Designing a minibinder against lactoylglutathione lyase

A phenylalanine is the lone aromatic residue in a mostly helical patch of lactoylglutathione lyase, where it keeps company with leucines and with polar and charged side chains. This bacterial enzyme, from the Terrabacteria group, is the target of a 68-residue minibinder. All structures and outcomes here are computed predictions, and real binding may differ.

Target sequence: MSAVNTPAFQTGHIGINVTNIEKSKQFYQSVFGFTVSWEADEPGHCAFLSDGQKLILTLWEQSEGTFAKDRPGLHHLSFRVNSIEDVRFFENKLKLLDANLLYQGIVPHGEGQDSGGIFFTDPDGIRLEIYSPVRASEYPAPVASAPTCGFF

Starting binder: SRRAAFDGSVNVIRDAKDPEFREFASILEERWGDEAIELSDELLDDYFAAMRAEDFLEALRKFLRKYQ

Computed backbone of the complex, before any changes:
């Protein structure tokens, strides 16, 4: 049982700032198969991306430049899938898209860990992960003594 | 829909740098690109299984041979 007085909750959706919403819409739709469930032009262009069941990601054309990994904010955004085969589906799609993949193939979250996946960036350099909770332990870790996410 | 996912996947393949993938995209569009063509669950299951393969290029070749 959960804690007695804390209501149950789940992560809702994630909002991100982008520099070119048409480019970012195309990227997230191509990679994840999202649909645009709602879009507005004012103030600033925004788009709401759904997986067909719920709102997952909101894009806001309210920034310039590129993702800043050395300031407080989002470290990375992680998407969990059910299997290593599902991770490979996305890896193959990302290779076709010539996306910026950080490692050569699937990597575990740490040496010998069963969870792992692929690490890449969106058009603004926002750091992304797609991972499986199982069957990644057979792949070599990029750094033997540190969590894989630390090498973004 | 599964039809939309198939169409989206073909668009990604069409834009690939490797000309063999672009040729595959042409074949996929020629055979199943018309929205009026019904795509069976078996065909779509096999197509999406190819997308999950370790050797995607070989898996797609095998898929195309099966569904000539």
């Amino acid at each position: 049982m959960s804690a007695v007085n804390t209501p149950a909750f789940q992560t809702g959706h994630i909002g991100i700032n982008v520099t070119n919403i048409e480019k970012s819409k195309q990227f997230y739709q191509s990679v994840f198969g999202f649909t645009v469930s709602w879009e507005a032009d004012e103030p600033g262009h925004c788009a709401f991306l759904s997986d067909g069941q719920k709102l997952i990601l909101t894009l806001w054309e309210q920034s310039e430049g590129t993702f800043a990994k050395d300031r407080p904010g989002l470290h990375h955004l992680s998407f969990r899938v059910n299997s290593i085969e599902d991770v490979r589906f996305f890896e193959n799609k990302l290779k076709l898209l010539d996306a910026n993949l950080l490692y050569q193939g699937i990597v575990p979250h740490g040496e010998g860990q069963d969870s792992g996946g692929i690490f890449f960036t969106d058009p603004d350099g926002i750091r992304l992960e797609i991972y499986s909770p199982v069957r990644a332990s057979e792949y070599p870790a990029p750094v033997a003594s540190a969590p894989t996410c630390g090498f973004f | 829909s599964r039809r939309a996912a198939f169409d989206g996947s073909v668009n990604v393949i069409r834009d690939a740098k490797d000309p063999e993938f672009r040729e595959f995209a042409s074949i996929l569009e020629e055979r199943w690109g018309d929205e009026a063509i019904e795509l069976s669950d078996e065909l779509l299951d096999d197509y999406f299984a190819a997308m999950r393969a370790e050797d995607f290029l070989e898996a797609l070749r095998k898929f195309l041979r099966k569904y000539q």

Each variant makes one substitution in the parent, meaning the best design so far.

What follows from F56L, in helix 4 of a starting binder that cannot be placed reliably enough to say what its Phe56 touches? The substitution is predicted to be highly advantageous, and the variant becomes the parent. Leu56 rests against the target's Asn92 and Leu96. Leucine probably fits there more easily than a rigid ring while still offering a nonpolar surface.

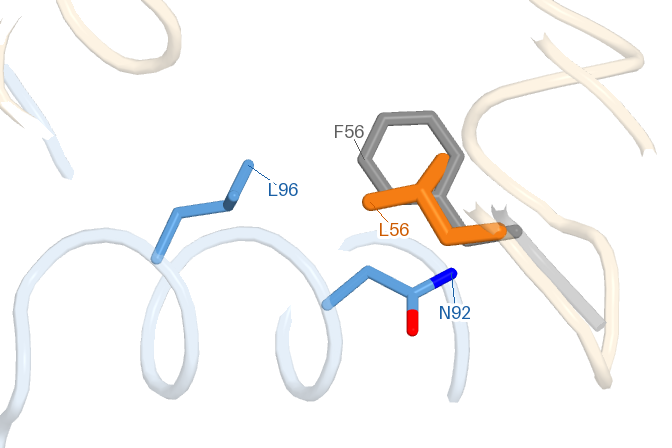
F56L is shown with target Asn92 and Leu96, the old side chain in gray, the new one in orange and target residues in blue. Dashes in these pictures mark polar contacts in a single prediction; a bond that most other predictions lack is treated as absent in the text.

The binder's loop residue Glu54 lies against target Arg88 and forms a salt bridge with it, so how does E54W fare? It is predicted to be severely damaging, and the parent stays. The variant has no dependable placement on the target. Lost charge pairing, added bulk or both could be responsible.

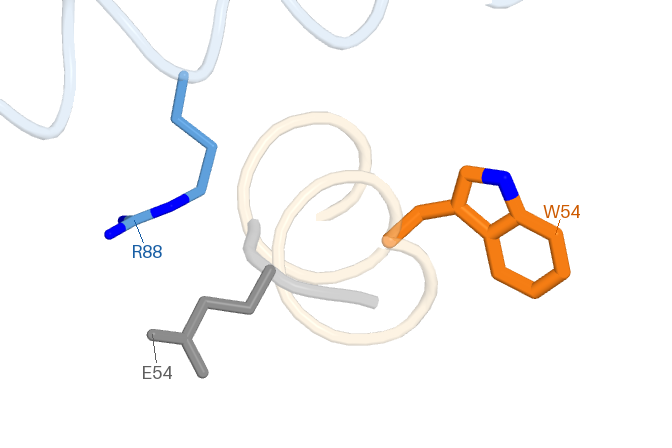
E54W is overlaid on the parent's pose beside target Arg88.

What does R52W do in binder helix 3, where Arg52 contacts the target's Glu85 and Phe89 and makes a salt bridge with Asp86? The prediction is that it is very damaging, so arginine is kept. No trustworthy pose emerges for the variant. A broad, neutral ring seems a poor replacement for a flexible, positive side chain beside acidic residues.

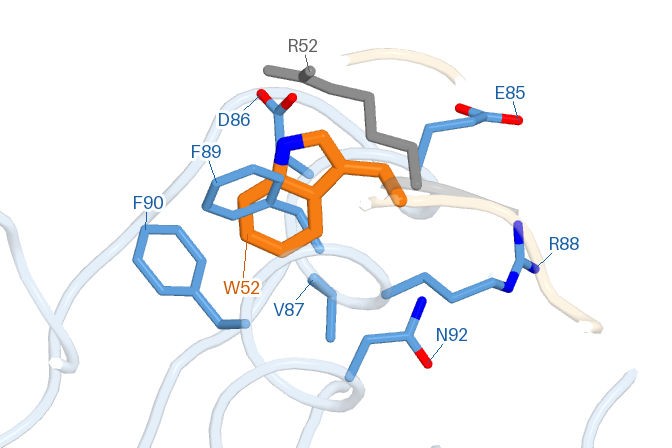
R52W is overlaid on the parent's pose among target residues including Glu85, Asp86, Arg88 and Phe89.

Ile13 in binder helix 1 only grazes target Leu96; what comes of I13F? This variant is set aside, as the change is predicted to be strongly damaging. Phe13 makes fuller contact with Leu96, but the binder's Ala16 loses its own contact with that leucine. The ring may gain its place by disturbing the fit of its neighbors.

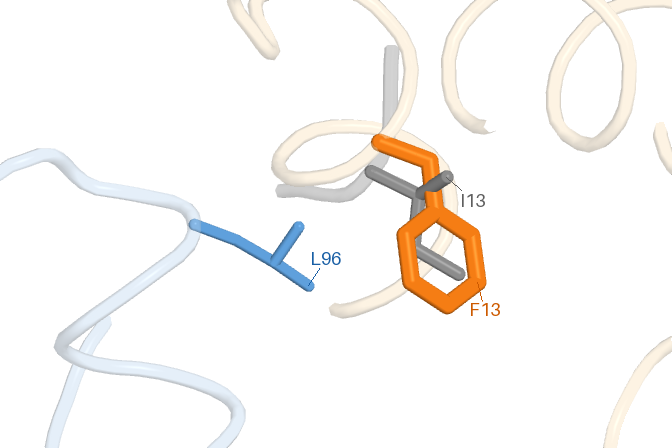
I13F is shown with target Leu96.

How does the binder respond to K17A, given that its loop residue Lys17 lies along target Asp98 in a salt bridge? The substitution is predicted to be damaging, and lysine remains. Ala17 merely brushes target Leu96. The likely cost is the ion pair, since alanine has neither the reach nor the charge to engage Asp98.

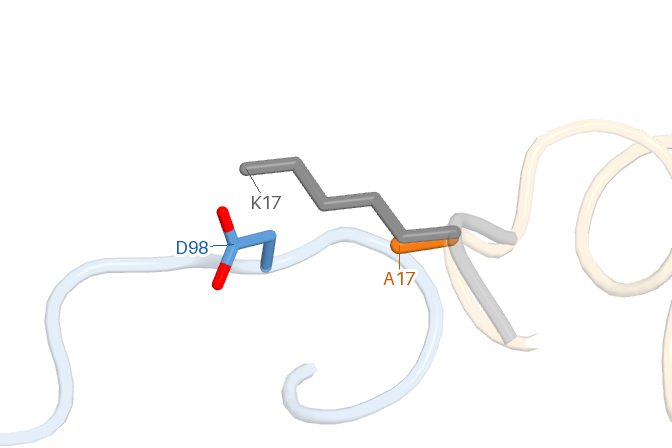
K17A is shown with target Asp98.

Gly8 in binder helix 1 has no consistent contact with the target, so what is the effect of G8N? It is predicted to be advantageous and is carried forward. Asn8 hydrogen bonds to the target's Lys93 and to the backbone of its Gln29, while binder Val12 gains contact with Lys93. The short amide appears to secure this part of the helix against polar groups on the target.

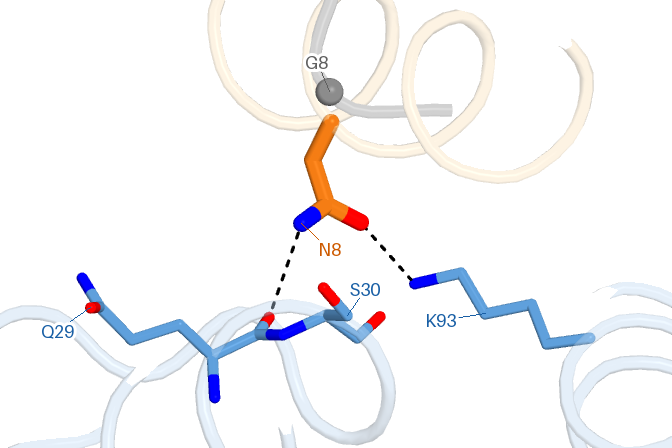
G8N is shown with target Gln29, Ser30 and Lys93.

What happens with R52E, when binder Arg52 touches target Glu85 and Phe89, pairs with Asp86 and hydrogen bonds through its backbone to Arg88? Reversing the charge is predicted to be highly damaging, and the parent stands. Glu52 still touches Glu85 and Phe89 but brings a negative charge close to Asp86, and binder Glu54 loses its salt bridge to Arg88. Together with the tryptophan variant, this suggests that position 52 needs a positive charge.

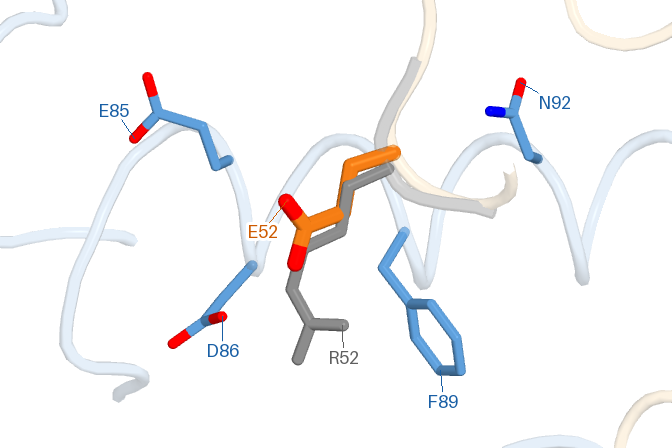
R52E is shown with target Glu85, Asp86, Phe89 and Asn92.

Phe21 in binder helix 2 sits against target Leu96; how does F21Y compare? It is predicted to be tolerated, with essentially no change, so the parent keeps phenylalanine. Tyr21 meets the same leucine. The ring presumably supplies the contact, with the hydroxyl adding little.

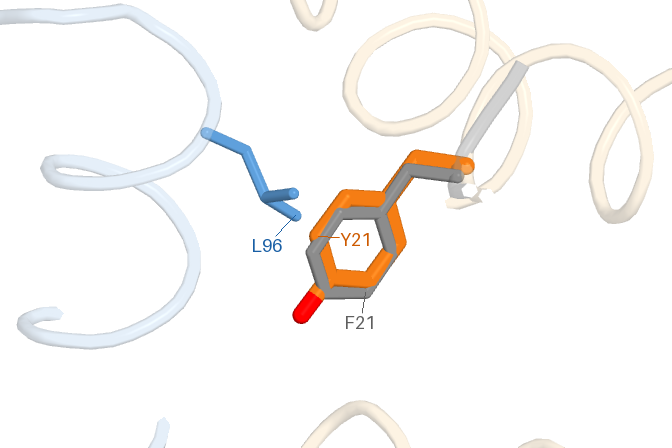
F21Y is shown with target Leu96.

What results from E54R, which replaces the binder glutamate that touches and pairs with target Arg88? The predicted effect is damaging, and Glu54 stays. Arg54 still contacts Arg88, now placing like charges together, and finds a salt bridge with target Glu138. That new pair apparently cannot make up for turning attraction into repulsion. Both replacements at this position are consistent with a preference for an acid.

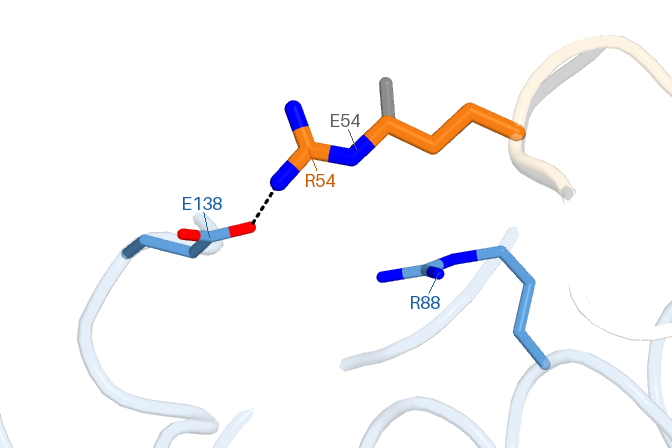
E54R is shown with target Arg88 and Glu138.

In binder helix 3, Phe48 leans on target Phe89, the site's aromatic residue, so where does F48V lead? It is predicted to be severely damaging and is not adopted. Val48 still reaches Phe89, but binder Asn8 trades its hydrogen bonds with target Gln29 and Lys93 for one to the backbone of Ser30. The backbone of binder Arg52 also loses its bond to target Arg88. Swapping the ring for a short, branched side chain may shift how the whole binder sits.

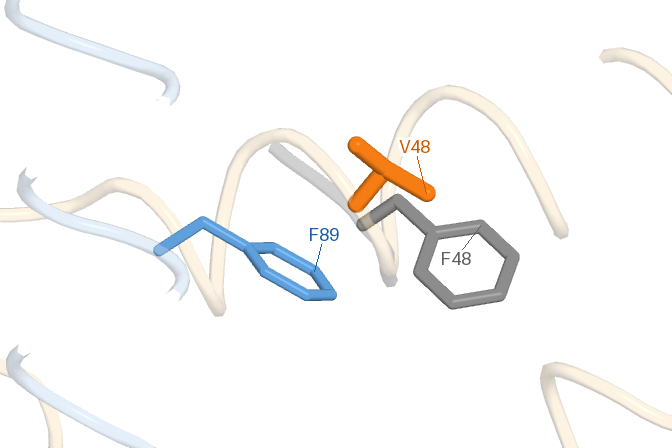
F48V is shown with target Phe89.

And what of F48A, which cuts that same binder ring on target Phe89 back to a methyl group? This is predicted to be damaging, though less so than valine, and the parent is unchanged. Ala48 hardly reaches Phe89, so lost packing is the likely cost. Size alone cannot explain why valine fares worse, but alanine's greater ease in a helix may contribute.

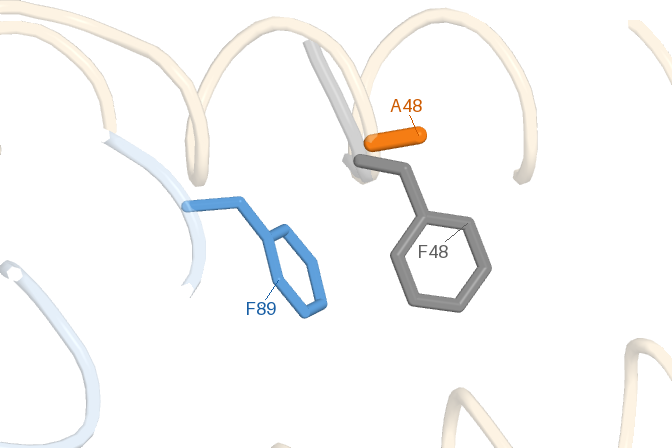
F48A is shown with target Phe89.

How does I13V turn out, trimming the binder isoleucine that skims target Leu96? The substitution is predicted to be tolerated, leaving the variant about level with the parent, which retains Ile13. Val13 has the same glancing contact. This position seems to contribute little directly, accepting a smaller side chain more readily than a large ring.

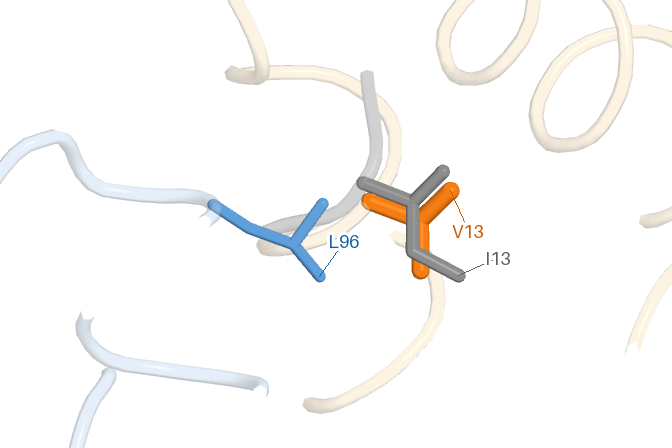
I13V is shown with target Leu96.

Val12 in binder helix 1 nestles among the target's Ser30, Lys93, Leu96 and Leu97; what does V12E bring? It is predicted to be very damaging, so valine stays. Glu12 forms a salt bridge with Lys93 and still touches Leu97, but gives up Ser30 and Leu96. Elsewhere in the binder, Asn8 loses its hydrogen bonds and Phe48 comes away from target Phe89. A charged group probably sits badly in this largely nonpolar spot, even with a partner nearby.

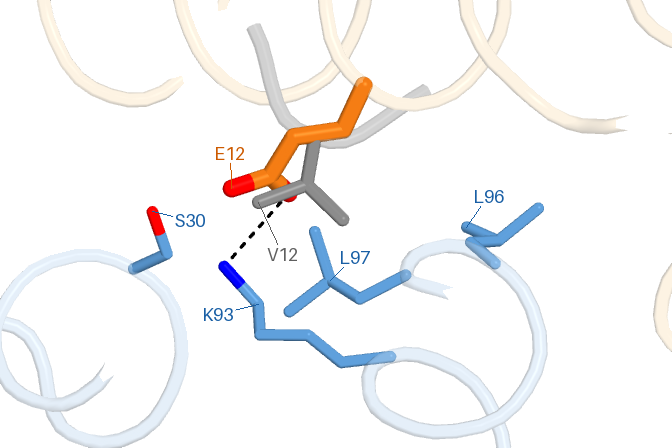
V12E is shown with target Ser30, Lys93, Leu96 and Leu97.

What is expected of F48K, which puts a long, charged side chain where binder Phe48 meets target Phe89? The change is predicted to be damaging and is left behind. Lys48 maintains contact with Phe89, and binder Arg52 gains a hydrogen bond to target Ser83. As with valine and alanine, the likely shortfall is the missing broad face of an aromatic ring.

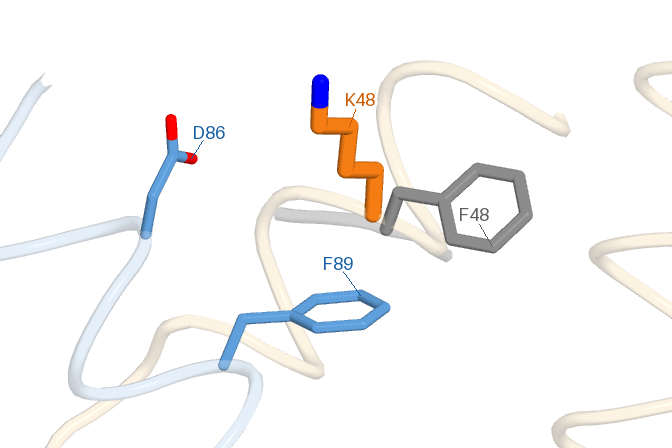
F48K is shown with target Asp86 and Phe89.

Asp15 in binder helix 1 makes only faint contact with target Leu96, so how does D15Q perform? It is predicted to be advantageous, and this variant takes over as the parent. Gln15 settles against target Leu97. A longer, uncharged side chain plausibly suits the edge of the leucine patch better than a short carboxylate.

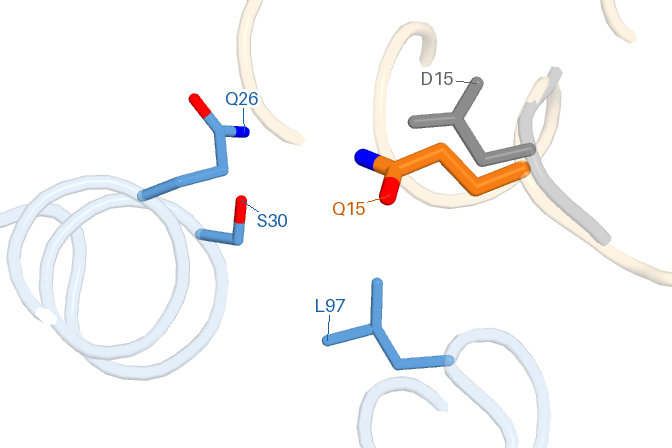
D15Q is shown with target Gln26, Ser30 and Leu97.

What does N8M do, given that binder Asn8 hydrogen bonds to target Lys93 and the Gln29 backbone? The prediction is that it is damaging, and asparagine is retained. Met8 only lightly touches the target's Gln29, Ser30 and Gly33. Since glycine and methionine both fall short of asparagine, hydrogen bonding seems to matter more here than filling space.

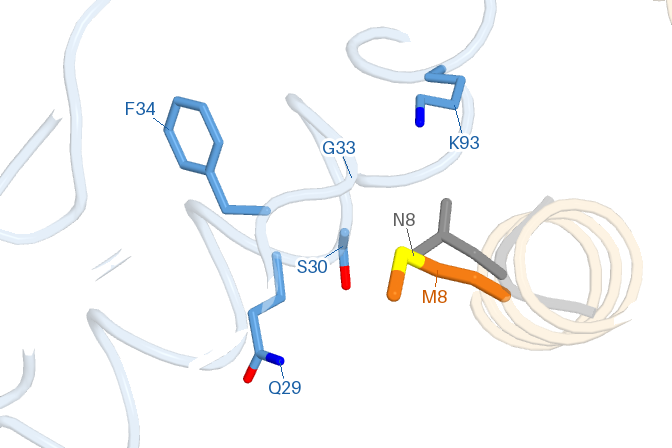
N8M is shown with target Gln29, Ser30, Gly33, Phe34 and Lys93.

The best design overall carries F56L, G8N and D15Q, a combination predicted to be highly advantageous relative to the start, and its interface is modelled with confidence.

Final binder: SRRAAFDNSVNVIRQAKDPEFREFASILEERWGDEAIELSDELLDDYFAAMRAEDLLEALRKFLRKYQ

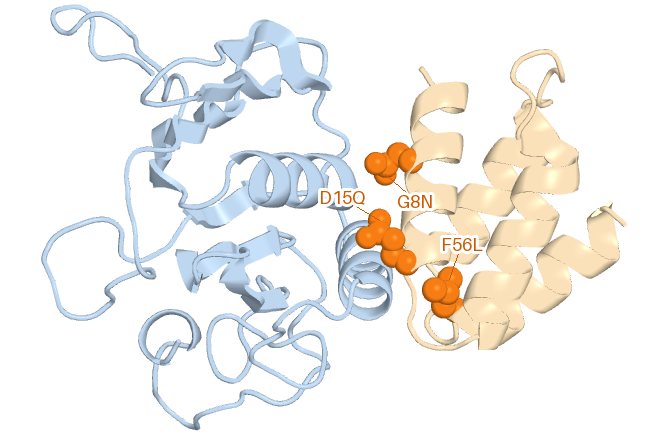
The final complex has the target in pale blue and the binder in pale orange, with the side chains changed by F56L, G8N and D15Q as orange spheres.

The predictions favor a binder that covers the target's Phe89, Leu96 and Leu97 with well-fitted nonpolar side chains. On the binder, that means an aromatic ring at position 48, joined by Met51, against Phe89, and a compact valine at 12 against both leucines. Binder Ala16, a ring at 21 and leucine at 56 complete the cover of Leu96, while an uncharged glutamine at 15 borders Leu97.

Around this center, the predictions favor matched polar partners. Binder Arg52 faces target Asp86, binder Lys17 faces target Asp98, and binder Asn8 hydrogen bonds to target Gln29 and Lys93. Glutamate is preferred at binder position 54 beside target Arg88, although the final model shows contact there without a salt bridge. The backbone of binder Met51 and Ala53 adds hydrogen bonds to target Asn92.

The binder changes to avoid, by these predictions, are large rings at 13, 52, 54 and 56, reversed charges at 52 and 54, an acid at 12, and removal of the ring at 48, the charge at 17 or the amide at 8. A new salt bridge or a closer contact is not enough when it comes at the expense of the surrounding fit.